Scientist: This site mixes acidic side chains with hydrophobic ones, mostly on helices. How does an antibody cover the greasy parts without leaving charges stripped of water and unpaired?

Colleague: That is the problem posed by this phage tail protein from Psychrobacter. All the structures and binding effects here come from computation, with none measured.

Scientist: The target sequence is: MALTKKNTKNAVLGKTQLLSAIASSAMLAPSRLPIKELDADVFVKRMTLGERDEYFEAMKEVKGKGNVEAFIIALVDENNEPLFTLDDIDIVKTIPPVLTDAVILEFNVINRFVIKKPEKKDDTDQPQEDEDLKNS

The starting antibody Fv, numbered sequentially along each chain, is: VH: QVQLVQSGAEVKKPGSSVKVSCKASGGTFSGLPVSWVRQAPGQGLEWMGGIRPTSGTTNYAQKFQGRVTITADESTSTAYMELSSLRSEDTAVYYCARAHILSSYVLAIWGQGTMVTVSS VL: DIQMTQSPSTLSASVGDRVTITCRASRDISKLLAWYQQKPGKAPKLLIYLADILKSGVPSRFSGSGSGTEFTLTISSLQPDDFATYYCQQANTRYPITFGGGTKVEIK

Co-folded model of the target and the binder:
């Protein structure tokens, strides 16, 4: 029996081991999103807890629903650096919804603003989904 | 809440160099630009330059080109500004500031400042 | 470089006064302007960006307006905490970043 065989129970991580595992994982990397209409990929920002707090604060400052603002935060390069800022608002407003909606949807999913539901019946426990989105 | 914590005050002689550090505490720079701004006693704010910490891309004000070097170390979430060939006119408080998440040119989070005194 | 001209340089006011500070850019910067407050011995604090968006935690008595080359910061009813120096800053997509010369708001 080789010592390299996988254990059927997952390891329980301490603080140092958890931080090391996070640093080496895809959990910090931006999400690569294929765009069929462009025959190319873009990157979508993956946020830490602190970055999510900053995002919610920025959305409050712009008084709620800003598709432009969300898109600007969501669209990044492979280094999580924004491709656009509000300095580019006139250019961003010309970008087709097929791209902007795809980016914002991926952004909401990977950052847990949208809770994936089972494909079967929906649960009646809707307030928990709303409470996650309203966390400030 | 991210805070920027800067290194302590320094007293320097003319002709020497100073290197000021700026550490993101309670988070990272989030891939957002970090700028350095100085303020001489009784004077206004003067932008010196900035860095995008992940790519390492820098921009410098022409006045400081050739004397200032801005660097970043992502592994420690720390940015540095080094100013060489110091003169008495370089006596100032030096601030680091990180951009707002919505705009690279808006300075949303500021360090506490580092006093650098240049005297013979 | 974009020059930012701020006026007045000093302003004397009483608690409760409406205070208006102006800032001119040497070229059209659209709404790409920020306002900062600085108290003695403290770092500047962002108040307003994009000419009229209040930073989180800034009291609603602060407001900004303007576009193009002319901008104002207004404090609708001055409070004791508002005696400070105020700076405008062009946030246009060009380096260098430049600031106005500042407006010191003092007790009358």
């Amino acid at each position: 029996m080789a010592l390299t065989k996988k254990n059927t129970k997952n390891a329980v991580l301490g603080k140092t081991q958890l931080l090391s595992a996070i640093a080496s994982s895809a959990m910090l990397a931006p999400s690569r999103l294929p765009i069929k209409e462009l025959d190319a990929d873009v990157f979508v920002k993956r946020m830490t807890l602190g970055e999510r707090d900053e995002y919610f604060e920025a959305m409050k400052e712009v008084k709620g629903k800003g598709n432009v603002e969300a898109f600007i935060i969501a669209l990044v390069d492979e280094n999580n650096e924004p491709l656009f800022t509000l300095d580019d608002i006139d250019i961003v407003k010309t970008i087709p919804p097929v791209l902007t909606d795809a980016v914002i949807l991926e952004f909401n999913v990977i950052n847990r603003f949208v809770i994936k539901k089972p494909e079967k019946k929906d649960d009646t426990d809707q307030p928990q989904e709303d409470e996650d989105l309203k966390n400030s | 809440q991210v805070q920027l914590v800067q290194s302590g005050a320094e007293v320097k002689k003319p002709g020497s160099s100073v290197k000021v550090s700026c550490k993101a505490s309670g988070g990272t720079f989030s891939g957002l630009p970090v700028s350095w701004v100085r303020q001489a006693p009784g004077q206004g704010l003067e932008w010196m330059g900035g860095i995008r910490p992940t790519s390492g891309t820098t921009n410098y004000a022409q006045k400081f080109q050739g004397r200032v070097t801005i660097t970043a170390d992502e592994s420690t979430s720390t940015a540095y500004m080094e100013l060489s060939s110091l003169r008495s006119e370089d006596t100032a408080v030096y601030y680091c500031a990180r951009a707002h998440i919505l705009s690279s040119y808006v300075l949303a989070i500021w360090g506490q400042g580092t006093m650098v005194t240049v005297s013979s | 470089d974009i020059q930012m001209t701020q006026s007045p340089s000093t302003l004397s006011a009483s608690v409760g006064d409406r205070v208006t500070i102006t800032c001119r850019a040497s070229r059209d910067i659209s709404k790409l302007l920020a306002w900062y407050q600085q108290k003695p011995g403290k770092a500047p604090k962002l108040l307003i960006y994009l000419a009229d968006i209040l930073k989180s935690g800034v009291p609603s008595r602060f407001s900004g307006s303007g576009s193009g080359t002319e901008f104002t910061l207004t404090i609708s009813s001055l409070q004791p905490d508002d005696f400070a120096t105020y700076y405008c800053q062009q946030a246009n997509t060009r380096y260098p970043i430049t600031f106005g010369g500042g407006t010191k708001v003092e007790i009358k």

Where does it sit?

Colleague: Heavy CDR-H3 lays I101 and L102 against target I73, while heavy R98 pairs with target E54. Light Y49, K55 and S56 gather around target E61. Each trial is compared with the template, the best design so far.

Scientist: The first trial makes heavy L32->I in CDR-H1 and heavy L102->F in CDR-H3. What happens?

Colleague: The pair is predicted to improve binding and becomes the template. Heavy 32 still rests on target P82. The phenylalanine keeps leucine's contacts with target A58, E69, I73 and L86, including a backbone hydrogen bond to L86, and adds M59, V62 and I72. Heavy F29 also settles against the target. Fuller hydrophobic burial is a plausible cause, though the changes come together.

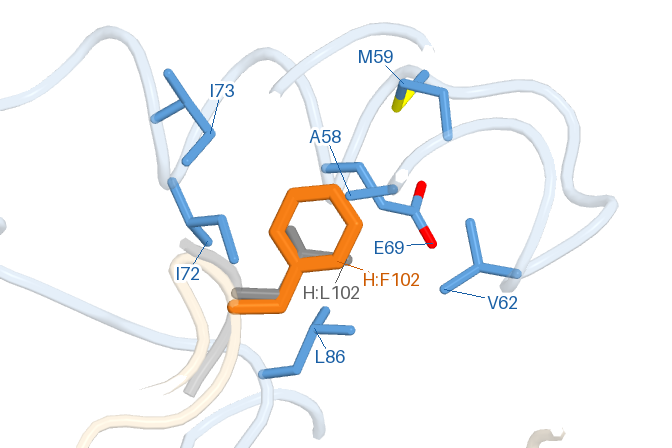
Heavy L102->F near target M59, V62 and I72, with the old side chain gray, the new one orange and target residues blue. Dashes in these pictures mark polar contacts in a single prediction; the discussion ignores those that don't recur across predictions.

Scientist: What about heavy I101->V with heavy F102->M?

Colleague: That is inferior by the score. The shorter valine keeps target E54 but gives up Y55, A58 and I73. Methionine misses target M59 and I72, and heavy F29 loses its contacts. Both changes seem to thin the hydrophobic core.

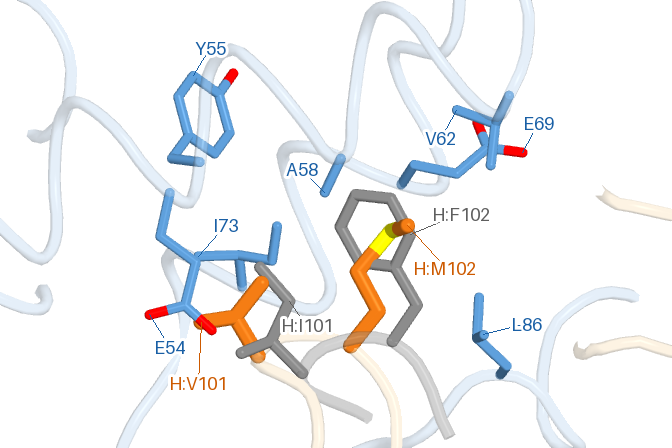
Heavy I101->V and F102->M near target Y55, A58 and I73.

Scientist: And heavy F102->V with light I53->Y in CDR-L2?

Colleague: The design is far less likely to bind, by the model. Valine no longer reaches target A58, M59, V62 or I72, and the backbone bond to L86 goes. The tyrosine leaves target E61 and hydrogen-bonds to E69, but that apparently cannot repay the lost packing.

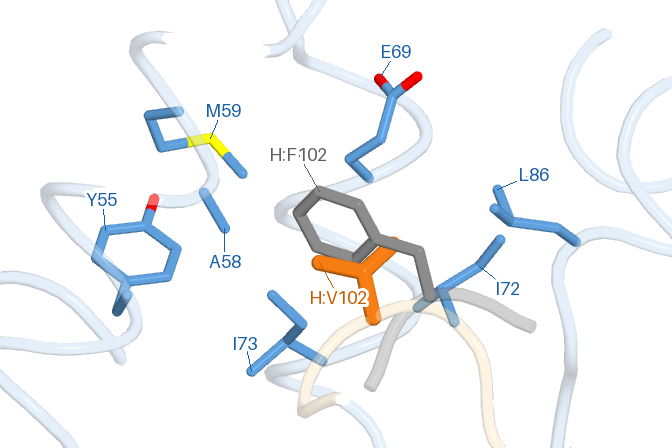
Heavy F102->V near target A58, M59 and I73.

Scientist: How do heavy S104->N in CDR-H3 and light A91->S in CDR-L3 fare?

Colleague: They are computed to be favorable, and both join the template. Before and after, these positions only graze the target loop around T85 and D87. Polar side chains are reasonable beside an aspartate, but the contacts do not explain the gain.

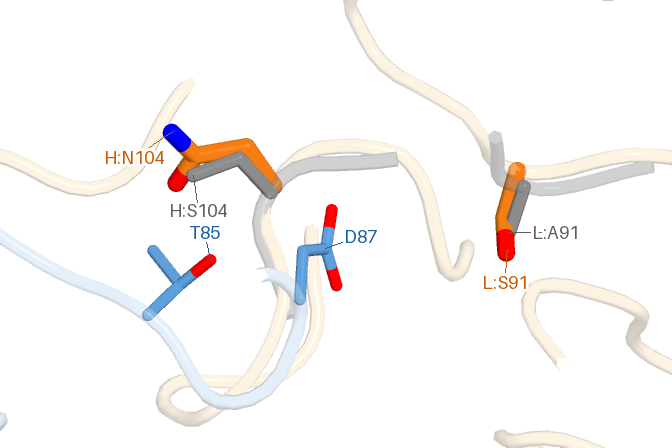
Heavy S104->N and light A91->S beside target T85 and D87.

Scientist: Suppose we take heavy R52->N in CDR-H2 and light K55->R in CDR-L2?

Colleague: Together they are predicted to impair binding. Heavy 52 still touches target E81, and light 55 keeps its salt bridge to target E61, but light S56 loses a hydrogen bond to E61. That loss, or removing a positive charge near E81, could be responsible.

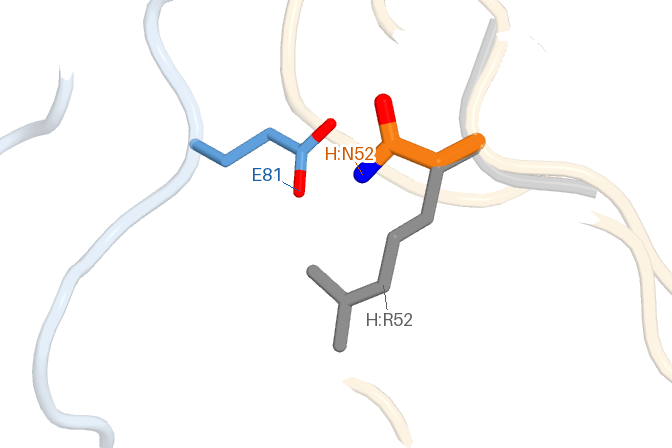
Heavy R52->N beside target E81.

Scientist: What does heavy R52->F do alongside heavy F102->L?

Colleague: It is far inferior by the score. The new ring at heavy 52 lies against target E81 with no charge to offer. Leucine gives up target M59, V62, I72 and the backbone bond to L86, while heavy H100 and S103 lose hydrogen bonds to target E61 and D87. The whole loop may be less well seated.

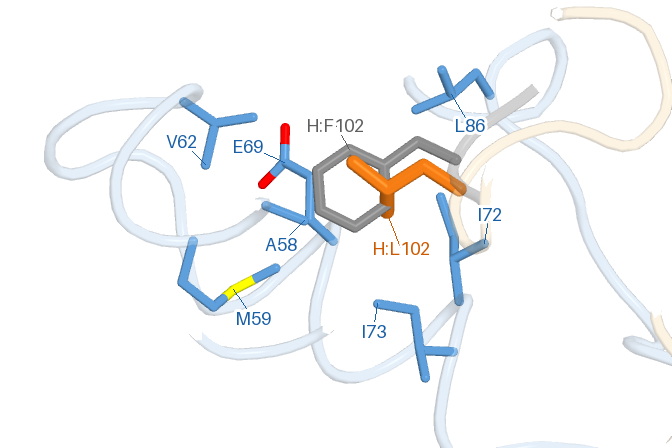
Heavy F102->L near target M59, V62, I72 and L86.

Scientist: And light K55->R with light R94->E in CDR-L3?

Colleague: This is computed to be about neutral, so the template stays. Light 94 has no lasting target contact with either charge. Arginine preserves the salt bridge to target E61, although light S56 again loses its hydrogen bond. Either positive side chain seems able to serve E61.

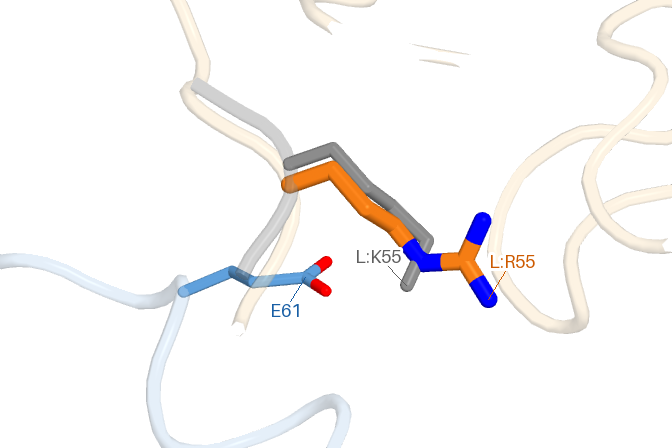
Light K55->R beside target E61.

Scientist: What comes of heavy T28->Y and S30->R in CDR-H1, with heavy F102->R and I109->S in CDR-H3?

Colleague: The set is computed to be strongly unfavorable. Heavy R30 forms a salt bridge with target E51 but sits near the like charge of K45. Heavy R102 pairs with target E69 yet abandons A58, M59, V62 and I72. Heavy 28 and 109 have little contact either way. New salt bridges appear a poor exchange for hydrophobic packing, though the blame cannot be divided.

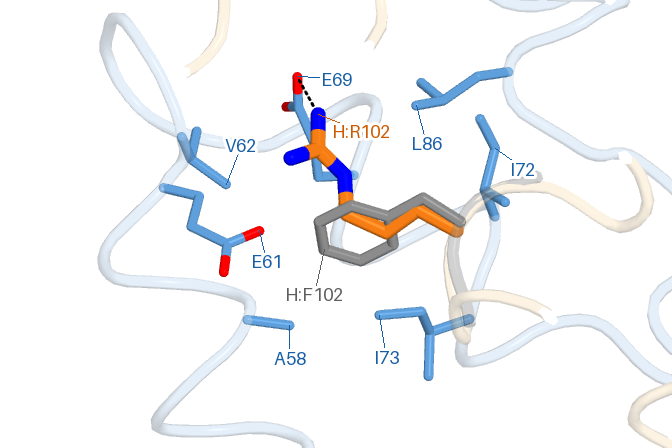
Heavy F102->R near target V62, E69 and I73.

Scientist: Now take heavy R52->N, heavy Y105->N in CDR-H3, light K31->N in CDR-L1 and light K55->R. What is the result?

Colleague: This design is more likely to bind, by the model, and becomes the template. Heavy N52 lets go of target E81, while light R55 holds E61. Heavy G27 gains backbone hydrogen bonds to target T48 and E51, and heavy F29 adds Y55. Heavy F102 loses target I72 and L86, now lying against Y55.

Scientist: Why does this differ from heavy R52->N and light K55->R on their own?

Colleague: The difference lies in heavy Y105->N, light K31->N or both. Neither position contacts the target steadily before or after, so the effect is presumably indirect, perhaps through loop shape.

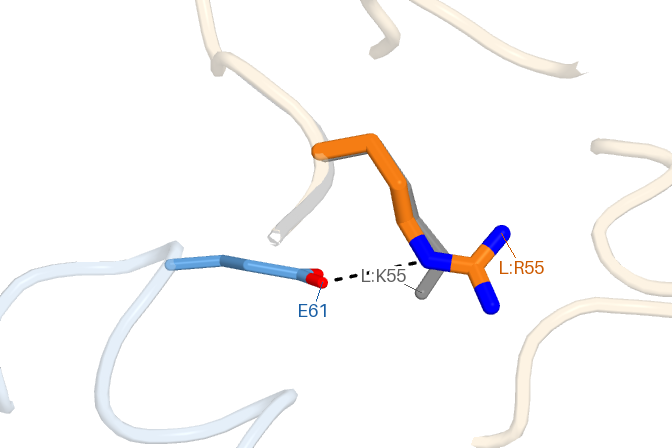
Light K55->R beside target E61, with the old binder laid onto the new pose.

Scientist: How about heavy F102->W with heavy N104->I?

Colleague: They are predicted to impair binding greatly. Tryptophan reaches target G66 and A70 but loses I73, and heavy G27 loses its bond to target T48. Isoleucine touches target L86 just as asparagine does. The larger ring may sit differently in the pocket, so extra bulk need not mean a better fit.

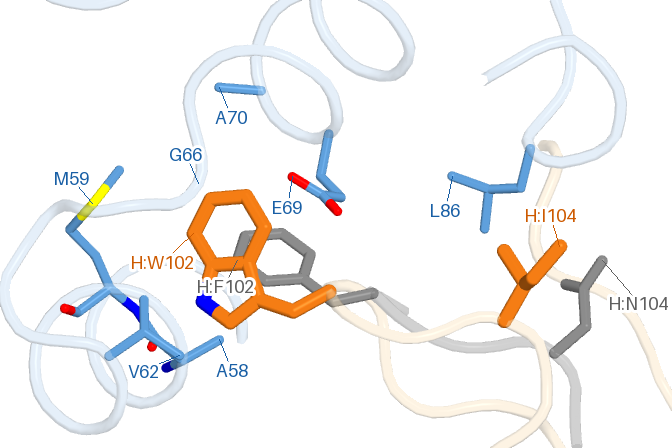
Heavy F102->W and N104->I near target G66, A70 and L86.

Scientist: What if heavy F29->L in CDR-H1 accompanies heavy I101->L?

Colleague: The result is inferior by the score. Heavy F29 spans target K45, M47, E51, E54, Y55 and I73, whereas leucine there makes no lasting contact. Heavy L101 loses target A58, and the CDR-H1 backbone bonds move from G27 to its neighbors. The broad ring probably covers a surface that leucine cannot.

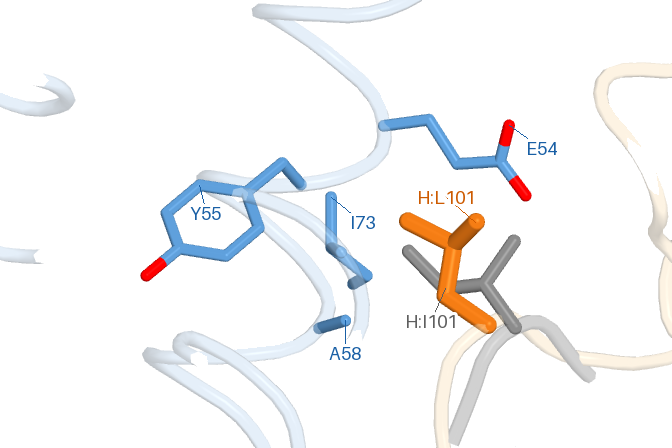
Heavy I101->L near target E54, Y55, A58 and I73.

Scientist: And heavy F102->I with light I53->K?

Colleague: By the model, binding is much less likely. Isoleucine retains only target A58 and I73, and the lysine moves from target E61 to V62 without forming a salt bridge. The pose shifts and heavy G27 loses its bonds, perhaps because an underfilled pocket no longer holds the antibody in register.

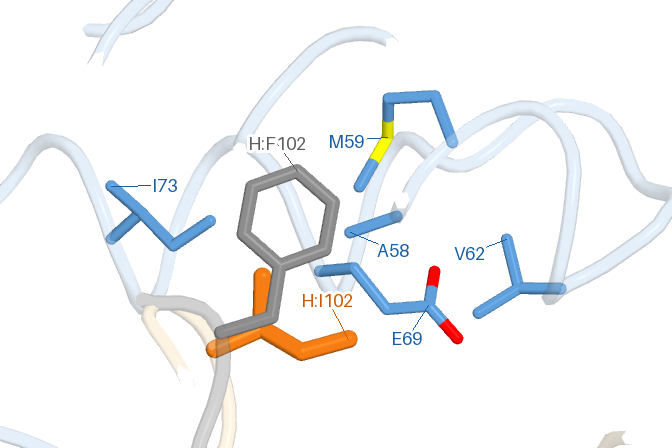
Heavy F102->I near target A58 and I73, with the old binder laid onto the new pose.

Scientist: Where do heavy F29->Y and heavy F102->M leave us?

Colleague: They are computed to be unfavorable. Tyrosine hydrogen-bonds to the backbone of target E51 but leaves Y55 and I73. Methionine keeps most of the pocket, missing target V62, and heavy G27 loses its bonds. The hydroxyl may draw the ring away from its hydrophobic partners.

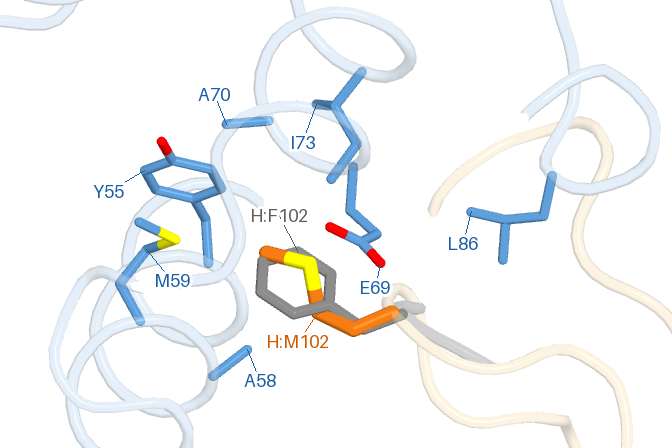
Heavy F102->M near target Y55, M59 and I73.

Scientist: What follows from heavy I32->L, N52->R and F102->L, plus light R94->S?

Colleague: A large impairment of binding is predicted. The heavy changes restore starting residues and their contacts with target P82, E81 and L86, while light 94 stays out of contact. But the pose shifts, leucine misses target Y55, M59 and V62, and heavy G27 loses its bonds. The regained loop contacts seem worth less than those on the helices.

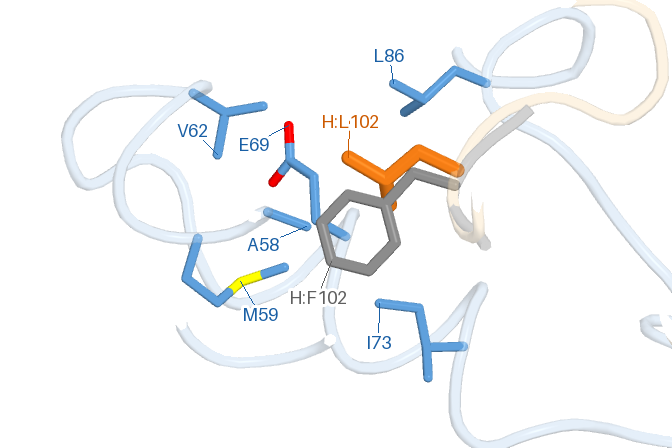
Heavy F102->L near target M59, V62 and L86, with the old binder laid onto the new pose.

Scientist: How does heavy F102->M do with its neighbor, heavy S103->I?

Colleague: By the score, that pair is far inferior. Methionine picks up target G66 but loses Y55, V62 and I73, and heavy G27 again comes unbonded. Heavy 103 only brushes target L86 as either residue. A branched neighbor might distort the loop and misplace the flexible methionine.

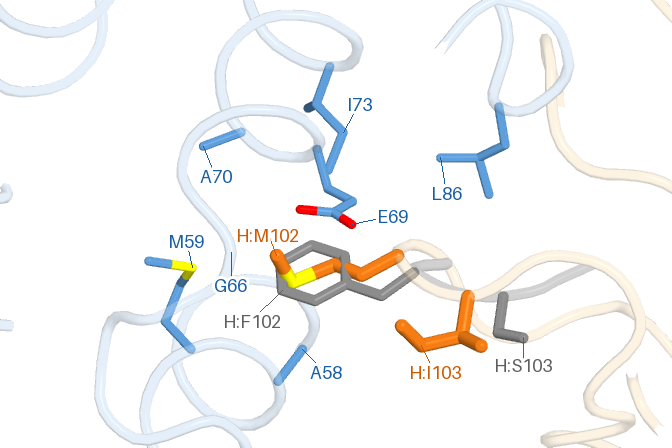
Heavy F102->M and S103->I near target G66, I73 and L86.

Scientist: And heavy R98->K with heavy F102->W, both in CDR-H3?

Colleague: The computed effect is strongly unfavorable. In the template, heavy R98 pairs with target E54 and heavy F102 fills the pocket. The variant has no reliable placement, so its contacts cannot explain the result.

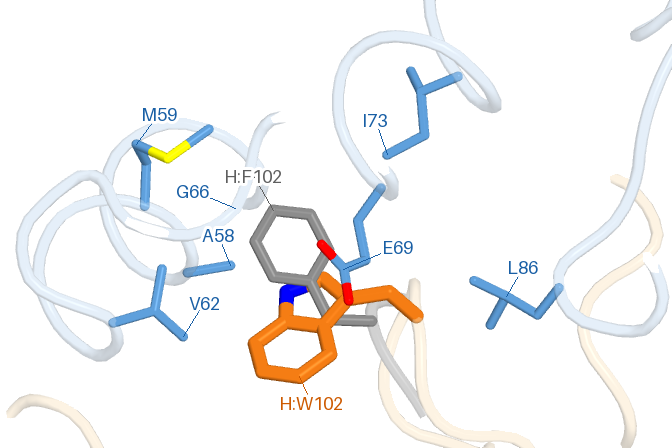
Heavy F102->W near target A58, M59 and I73, with the variant laid onto the earlier design's pose.

Scientist: What about heavy N104->S with light Y49->H in the framework?

Colleague: The model makes this less likely to bind. Serine only grazes target L86, which asparagine rests against. Histidine keeps the hydrogen bond to target E61 but loses tyrosine's packing there. Both smaller side chains may leave the interface looser.

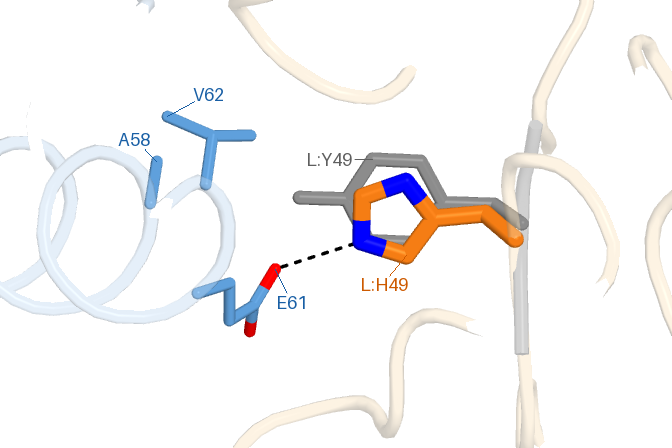
Light Y49->H near target A58, E61 and V62.

Scientist: Which design comes out best overall?

Colleague: The template from the ninth trial, which is far superior to the start by the score and has a confidently predicted interface. It carries heavy L32->I, R52->N, L102->F, S104->N and Y105->N, with light K31->N, K55->R and A91->S.

Its sequence is: VH: QVQLVQSGAEVKKPGSSVKVSCKASGGTFSGIPVSWVRQAPGQGLEWMGGINPTSGTTNYAQKFQGRVTITADESTSTAYMELSSLRSEDTAVYYCARAHIFSNNVLAIWGQGTMVTVSS VL: DIQMTQSPSTLSASVGDRVTITCRASRDISNLLAWYQQKPGKAPKLLIYLADILRSGVPSRFSGSGSGTEFTLTISSLQPDDFATYYCQQSNTRYPITFGGGTKVEIK

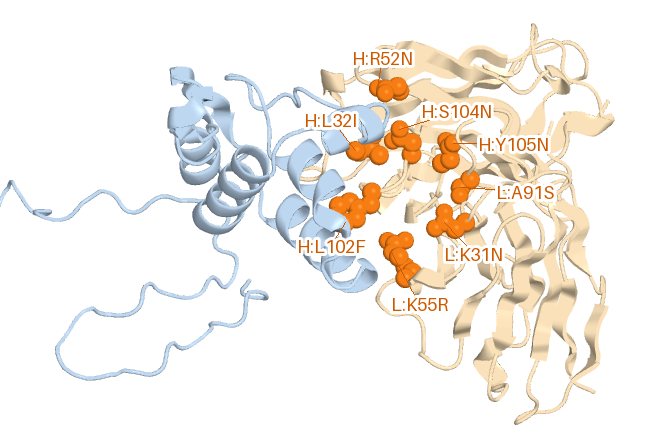
The whole final complex, with the target pale blue, the binder pale orange and side chains that differ from the start as orange spheres.

Scientist: So what does this target want from a binder?

Colleague: The predictions favor a hydrophobic core with polar partners around it. Phenylalanine at heavy 102 fits among target Y55, A58, M59, V62 and I73, with isoleucine at heavy 101 beside it and phenylalanine at heavy 29 reaching toward target M47. Around them, heavy R98 pairs with target E54, the backbone of heavy G27 bonds to target T48 and E51, and heavy N104 rests on target L86. Target E61 is met by heavy H100, light Y49, light S56 and a positive side chain at light 55.

They disfavor smaller, larger or charged replacements at heavy 102, and new polar bonds bought at the cost of core packing. Because every trial combines changes, these preferences are inferences, best supported at heavy 102, where every design that replaces the phenylalanine is predicted to bind less well.